# A minibinder against the basic strands of BPP1723

The starting design is a 93-residue minibinder that rests its fourth strand and second helix against the strands of BPP1723, a UPF0225 protein from Bordetella parapertussis. All structures and outcomes here are computed predictions, with no experimental check.

Target sequence: MKKPPSSPAACPCGKPRAYPDCCGRWHAGALFLQAPDAESLMRSRYSAFVLDQLDYLLQTWHPDTRPSELEPNAADVKWLGLQIKASQQQDDTHATVEFVARLRQAGRATRLHELSRFVKEEQRWYYVDGDIR

Starting binder: QNYSRKERLRIARRKARELKAELGKQKINGARLLSVEALSDRTVRVRFLDEDGEILTFTVELDADTMSPKSISYNIPDEEALPFLDAIWDILD

Co-folded model of the target and the binder:
């Protein structure tokens, strides 16, 4: 028998806040899709990858670069964390976020190091694409 | 980048030397660097000795085209490995 949790689970994005009070705000409810800046959007997309929220990922992807579909995590994938290296807003509608996301699969850790580009259109931030390192 | 096997081995040995130099400067969670070895033209092994006398082993696979780190395998729990993984990747990146 599992014990009920004594507190809400921490947000996968790494901030010291419970998920419902962190990235969860942008994943559902009154503020759905309304991450207020590129860094918040990046964190929320990382959390969505962890939680297999594929629809959220597609809806926050800019239509010009959006893939037609995404696959959920394979059963043996464990996301190990997110580190934001830099965040810069170039103007009211353009921003970049450099991050490292780490994962383990098949007994090996790998990382994704990307300088990601974001644009704001119709009052919403979108992920466009990025330079993978 | 199309490296020959001989060129890749030379690069792997250089990266092992960089790791040894940088990782040897300080302990990570109380563990000190024990060894760094280029095992092949694409594989570098890093070992630490922790405060309990256990050997922590990290095996870095390098991408044959870029010679950047592709993946790291290890023999300790994920959460304990993170600071070591970050240190290794940051040095080799």
């Amino acid at each position: 028998m599992k014990k009920p949790p004594s507190s809400p689970a921490a947000c996968p994005c790494g901030k010291p806040r419970a998920y419902p009070d962190c990235c969860g705000r942008w994943h559902a409810g009154a503020l759905f899709l309304q991450a207020p800046d590129a860094e918040s959007l990046m964190r929320s997309r990382y959390s969505a990858f962890v939680l297999d929220q594929l629809d959220y990922l597609l809806q926050t992807w800019h239509p010009d670069t959006r893939p037609s579909e995404l696959e959920p995590n394979a059963a043996d994938v464990k996301w190990l964390g997110l580190q934001i290296k830099a965040s810069q807003q170039q103007d009211d509608t353009h921003a970049t976020v450099e991050f490292v996301a780490r994962l383990r699969q098949a007994g090996r850790a790998t990382r994704l190091h990307e300088l990601s580009r974001f644009v704001k259109e119709e009052q919403r931030w979108y992920y466009v694409d990025g330079d993978i390192r | 980048q199309n490296y020959s096997r001989k060129e890749r081995l030379r690069i792997a040995r250089r990266k092992a030397r960089e790791l040894k130099a940088e990782l040897g400067k300080q302990k990570i969670n109380g563990a000190r660097l024990l060894s760094v070895e280029a095992l092949s033209d694409r594989t570098v092994r890093v070992r630490f000795l922790d405060e309990d006398g256990e050997i922590l082993t990290f095996t870095v696979e390098l991408d044959a085209d870029t010679m950047s780190p592709k993946s790291i395998s290890y023999n300790i729990p994920d959460e304990e490995a993170l600071p070591f993984l970050d240190a290794i990747w940051d040095i080799l990146d």

On binder strand 4, Ile72 makes a backbone-to-backbone hydrogen bond with target Ala109, and Ser71 lies against target Arg108. Binder Tyr74 touches target Ala109 and Arg104, hydrogen bonding to the latter.

Binder helix 2 and the tail after it supply salt bridges: Asp78 to target Lys78 and Arg104, Glu79 to target Lys78, Asp86 to target Arg102, Asp90 to target Lys85 and Arg111, and Asp93 to target Arg111. Among these acids, binder Leu82 meets target Leu80, binder Leu85 meets target Ala109, and binder Trp89 covers target Ala109, Thr110 and Arg111.

Each mutant is made from, and compared with, the parent sequence, meaning the best binder so far.

## The helices and a connecting loop

E79Y/L85V ranks worse than the parent sequence. The mutations remove the charge that pairs with target Lys78 and shorten the side chain resting on target Ala109. The mutant has no reliable modelled placement, so its contacts are unknown, and either change could be responsible.

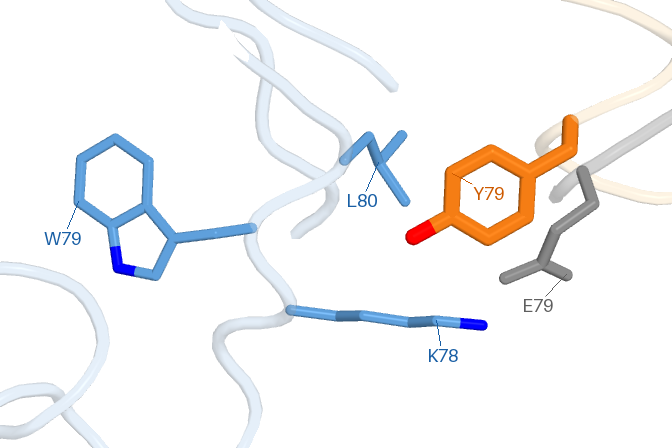
E79Y beside target Lys78, Trp79 and Leu80, with the old side chain in gray, the new one in orange and target residues in blue. These views use one predicted model apiece and draw its polar contacts as dashes; the text follows the consensus of the predictions, so the two can differ.

K6A/Q26N is predicted to be harmless but brings no gain, and is not kept. Neither position, in helix 1 and a loop respectively, holds a lasting contact with the target before or after. Elsewhere, binder Glu61 reaches target Arg108, while binder Asp90 releases target Lys85 and binder Asp93 loses its bonds to target Arg111 and His113. These terminal links may be fairly easy to trade away.

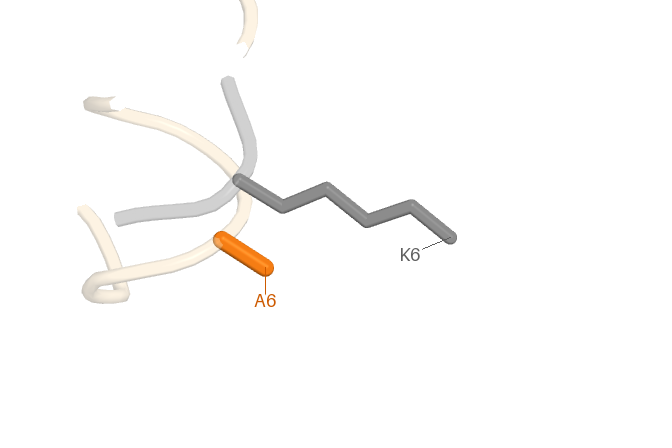
K6A, with no target residue near enough to draw.

## Strand 4

S71W/I72W gives a large predicted loss. The original residues lie against target Arg108 and pair with the backbone of target Ala109; with two tryptophans, the binder cannot be placed with confidence. Adjacent bulky rings plausibly obstruct the close approach that strand pairing needs, though their separate effects are unknown.

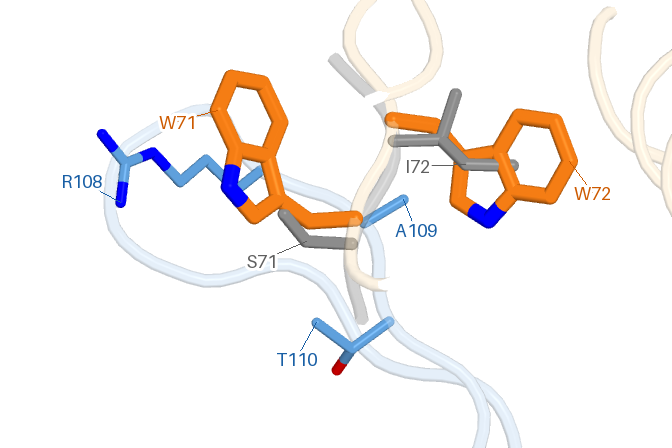
S71W/I72W with target Arg108, Ala109 and Thr110.

With Y74E, predicted affinity falls sharply. The tyrosine offers a ring to target Arg104 and Ala109 as well as a hydrogen bond to that arginine. Glutamate could in principle pair with the arginine, but no dependable pose emerges, suggesting that charge cannot replace the ring's packing here.

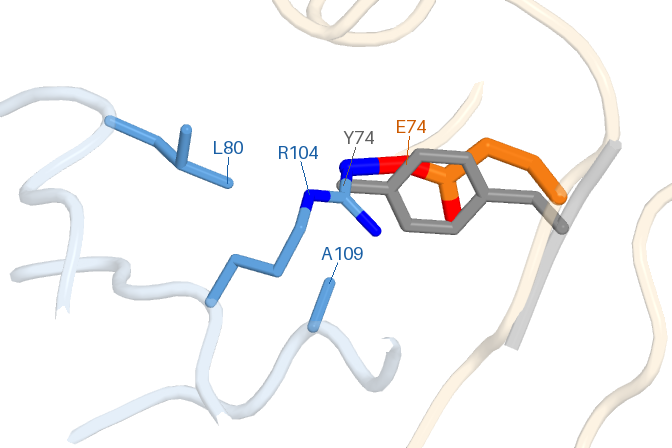
Y74E with target Leu80, Arg104 and Ala109.

## Helix 2 and its flanking loops

D78E/D93T ranks level with the parent sequence, which stays. Binder Glu78 keeps the salt bridge to target Arg104 but leaves target Lys78 and Leu80. Binder Thr93 merely rests on target Arg111, giving up the salt bridge there and the hydrogen bond to target His113. Helix 2 sheds other contacts, while binder Thr66 and Ser68 reach target Arg133 and binder Lys70 pairs with the backbone of target Arg111. Gains and losses appear to cancel.

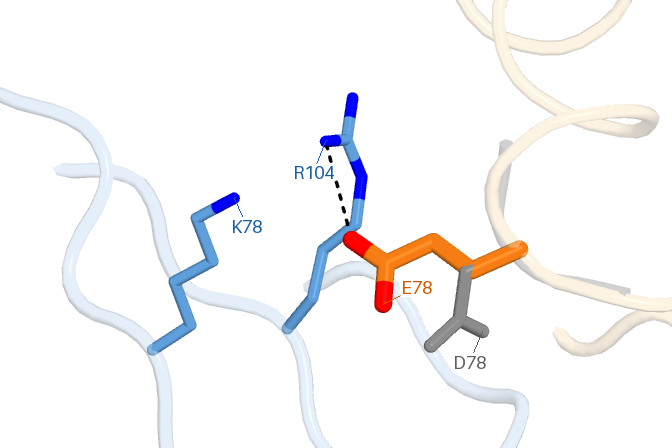
D78E with target Lys78 and Arg104, the old binder overlaid on the new pose.

P77G leaves predicted binding about the same and is set aside. Neither the rigid proline nor the flexible glycine steadily engages the target from this loop. Binder Ser73 gains contact with target Arg108, while binder Trp89 loses target Ala109 and binder Asp90 loses target Lys85.

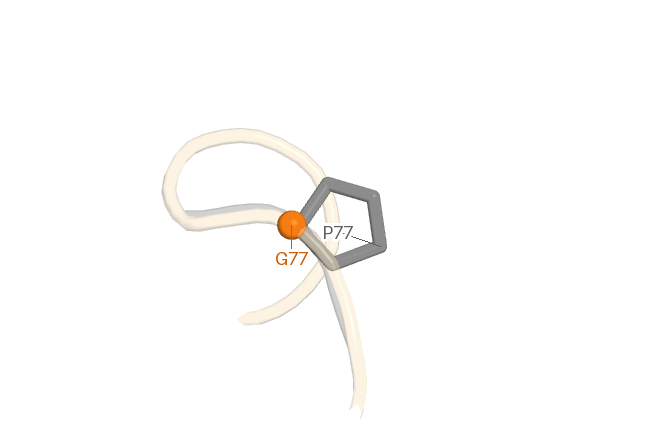
P77G, with no target residue within drawing range.

L82M is a predicted gain and enters the parent sequence. The longer, more flexible methionine retains the contact with target Leu80 and also reaches target Arg104. Binder Tyr74 now lies against target Gly107 and Arg108 and forms a backbone hydrogen bond with the glycine. The added packing and strand pairing may outweigh what is lost: binder Asp78's contacts with target Lys78 and Leu80, and binder Asp90's bridge to target Lys85.

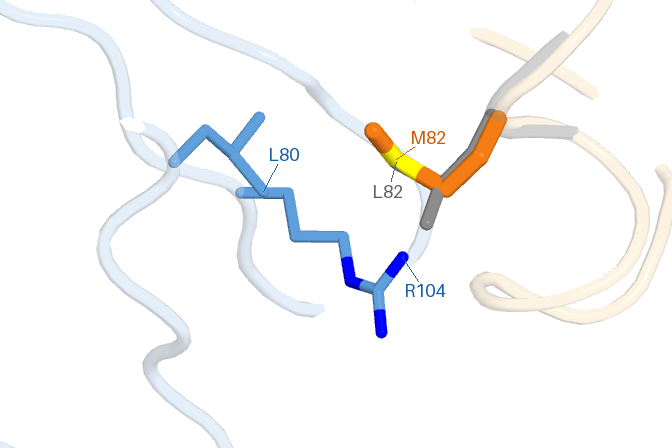
L82M with target Leu80 and Arg104, the old binder overlaid on the new pose.

E79D makes no appreciable difference to the ranking and is not carried forward. In the parent sequence, Glu79 now pairs with target Arg104; the shorter aspartate pairs with target Lys78 instead, and binder Asp78 regains that lysine too. With two basic partners nearby, either acid seems adequate.

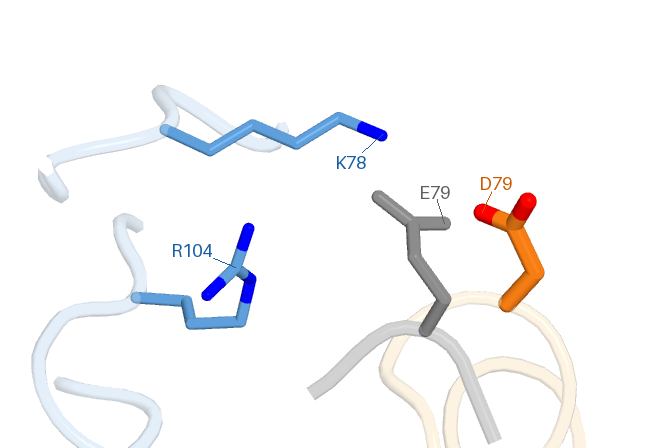
E79D with target Lys78 and Arg104.

## The binder's sheet and its surroundings

Predicted affinity rises with K70A/M82L, which becomes the parent sequence. Binder Lys70 on strand 4 has a backbone hydrogen bond to target Arg111, whereas Ala70 only grazes target Ala109 and Thr110. The restored Leu82 touches target Leu80 and Arg102, binder Asp78 recovers target Lys78 and Leu80, and binder Tyr74 leaves target Gly107 and Arg108.

Because M82L undoes the earlier mutation, this mutant is simply the starting design plus K70A, so its advantage over the start belongs to the alanine. One likely reason is that a long, positive side chain is unwelcome beside an arginine-rich surface.

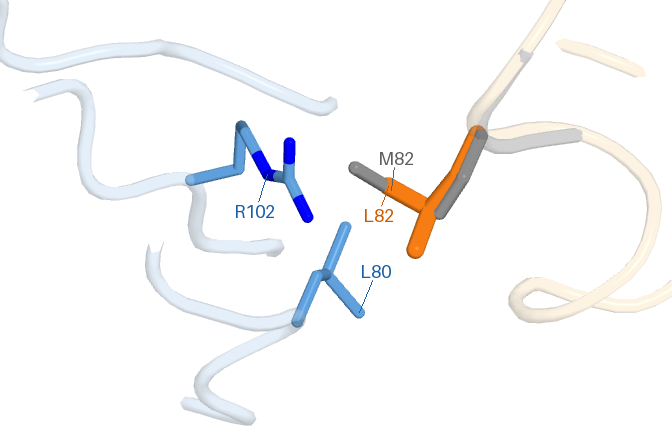
M82L with target Leu80 and Arg102, the old binder overlaid on the new pose.

T57I/P77G is predicted to be neutral, and the parent sequence stands. Neither the strand 3 position nor the loop position has a persistent target contact in either form. Binder Asp93 gains a salt bridge to target Arg133 as binder Leu85 slips off target Ala109.

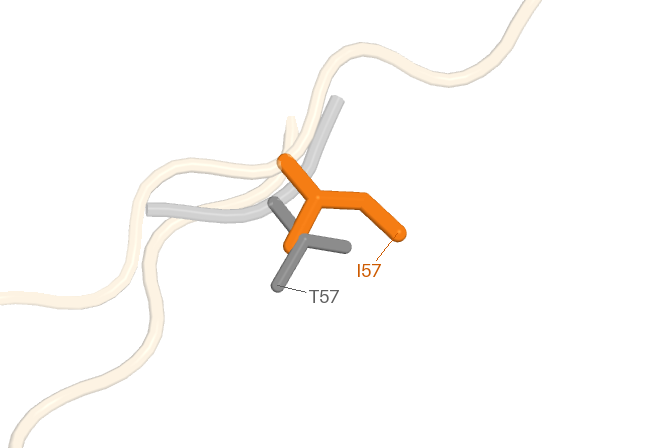
T57I, with no target residue close enough to show.

For L34I/A70L, predicted binding is weaker. Binder position 34, on strand 1, stays out of steady contact, and Leu70 only brushes target Thr110, so its extra bulk buys little packing. Binder Leu82 and Trp89 both lose target Arg102, and the tryptophan also loses target Ala109, although binder Tyr74 gains a hydrogen bond to target Arg104. Either mutation could be unsettling helix 2.

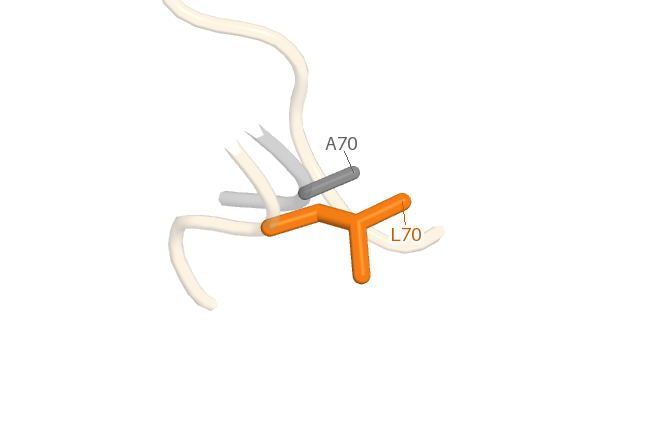
A70L, with no target residue near enough to draw.

## Where helix 2 and strand 4 meet the target

W89D is predicted to be harmful. In the parent sequence, the tryptophan spans target Arg102, Ala109, Thr110 and Arg111. Aspartate forms salt bridges with both arginines but no longer covers the alanine and threonine, and binder Leu82 and Leu85 lose packing as well. Even on this basic surface, new charge pairs apparently do not repay the loss of a broad ring.

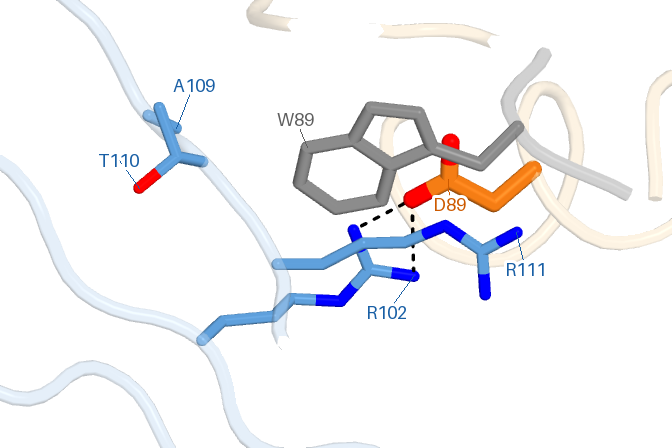
W89D with target Arg102, Ala109, Thr110 and Arg111.

I72F ranks worse. The backbone hydrogen bond to target Ala109 survives, and binder Thr59, Glu61 and Ser71 gain contacts with target Arg108. On helix 2, however, binder Leu82 and Trp89 lose target Arg102 and binder Leu85 loses target Ala109. The larger side chain may interfere with how the helix sits, which would also fit the result for S71W/I72W.

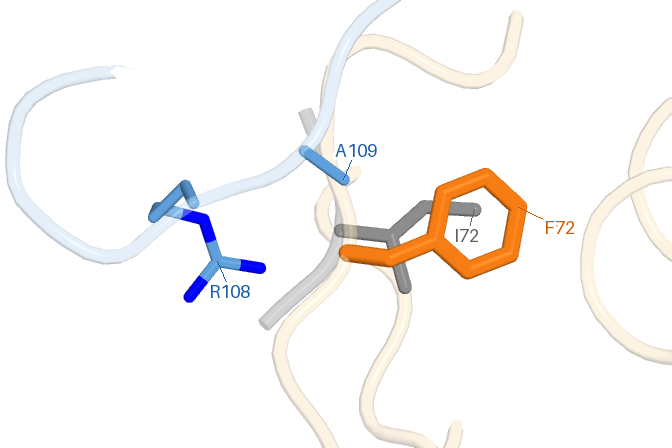
I72F with target Arg108 and Ala109.

W89F brings a steep predicted loss. The tryptophan's contacts with target Arg102 and Ala109 through Arg111 give way to a complex too uncertain to interpret. Being aromatic is evidently not enough: phenylalanine may lack both the indole's reach and the salt bridges that could partly compensate in the aspartate mutant.

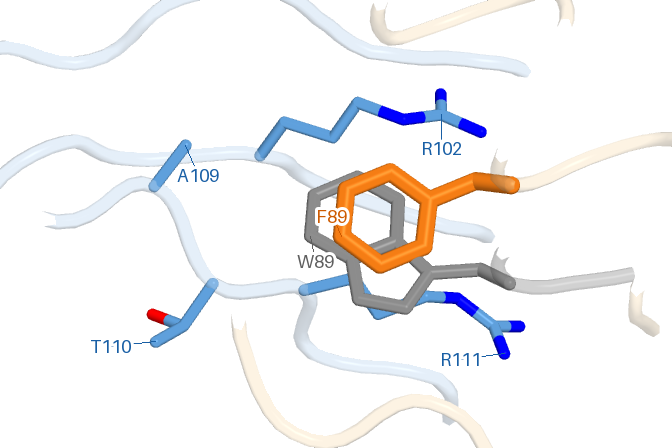
W89F with target Arg102, Ala109, Thr110 and Arg111.

## The periphery of the interface

Predicted affinity falls with Q26N/T57I. These loop and strand 3 positions make no regular contact with the target before or after. Binder Tyr74 gains a hydrogen bond to target Arg104 and binder Leu82 loses target Arg102, small shifts that do not clearly explain the result.

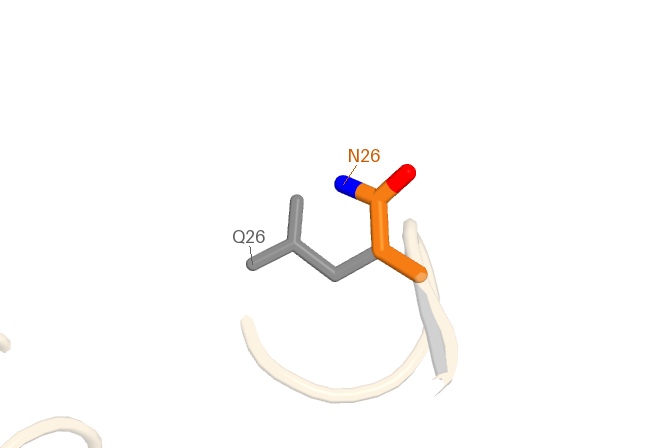
Q26N, with the old binder overlaid on the new pose and no target residue close enough to show.

K6A/P69S gives a large predicted gain and becomes the parent sequence. Binder position 6 still has no steady target contact. In the loop before strand 4, Ser69 lightly touches target Arg133, where the proline has no lasting partner, and binder Leu85 loses target Ala109. These contacts do not account for so large a change. Less positive charge or a freer loop might help, but neither mutation is tested alone, and K6A's earlier neutral pairing with Q26N does not settle the credit.

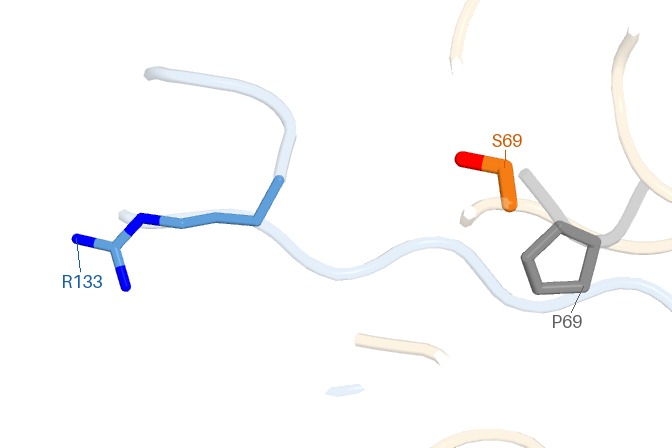
P69S with target Arg133.

## The whole interface

The best design is the start plus K6A/P69S/K70A. It ranks far better than the starting design, and its interface is predicted with confidence.

Final binder: QNYSRAERLRIARRKARELKAELGKQKINGARLLSVEALSDRTVRVRFLDEDGEILTFTVELDADTMSSASISYNIPDEEALPFLDAIWDILD

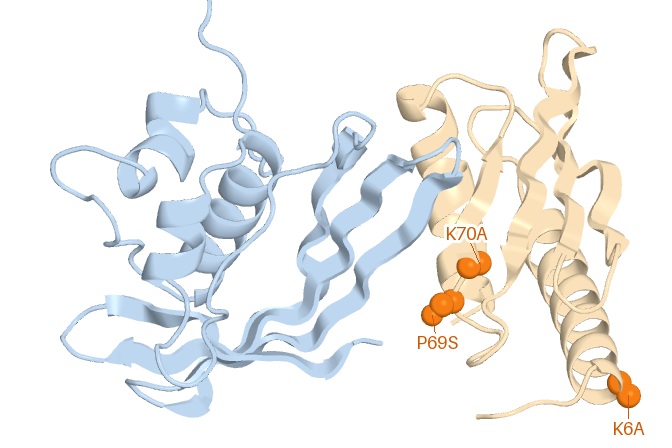
The final complex, with the target in pale blue, the binder in pale orange and the K6A/P69S/K70A side chains as orange spheres.

The predictions favor a binder that pairs a strand with the target and lays an acidic helix alongside. On the strand, Ile72 bonds to the backbone of target Ala109 and Tyr74 packs against the same residue. Small polar binder residues, Ser71 and Ser73 along with Thr59 on strand 3, hydrogen bond with target Arg108. Alanine is preferred to lysine at binder position 70, and Ser69 and Ala6 are favored as a pair.

On the helix, the favored arrangement has tryptophan at 89 spanning target Arg102 and Ala109 through Arg111, with leucine or methionine at 82 over target Leu80. Binder acids at 78, 79, 86, 90 and 93 meet target Lys78, Arg104, Arg102, Lys85 and Arg111, with some latitude at binder positions 78, 79 and 93. The predictions argue against crowding strand 4 with aromatic rings around position 72, shrinking Trp89, or trading the ring at 74 or 89 for an acid, however positive the target surface looks.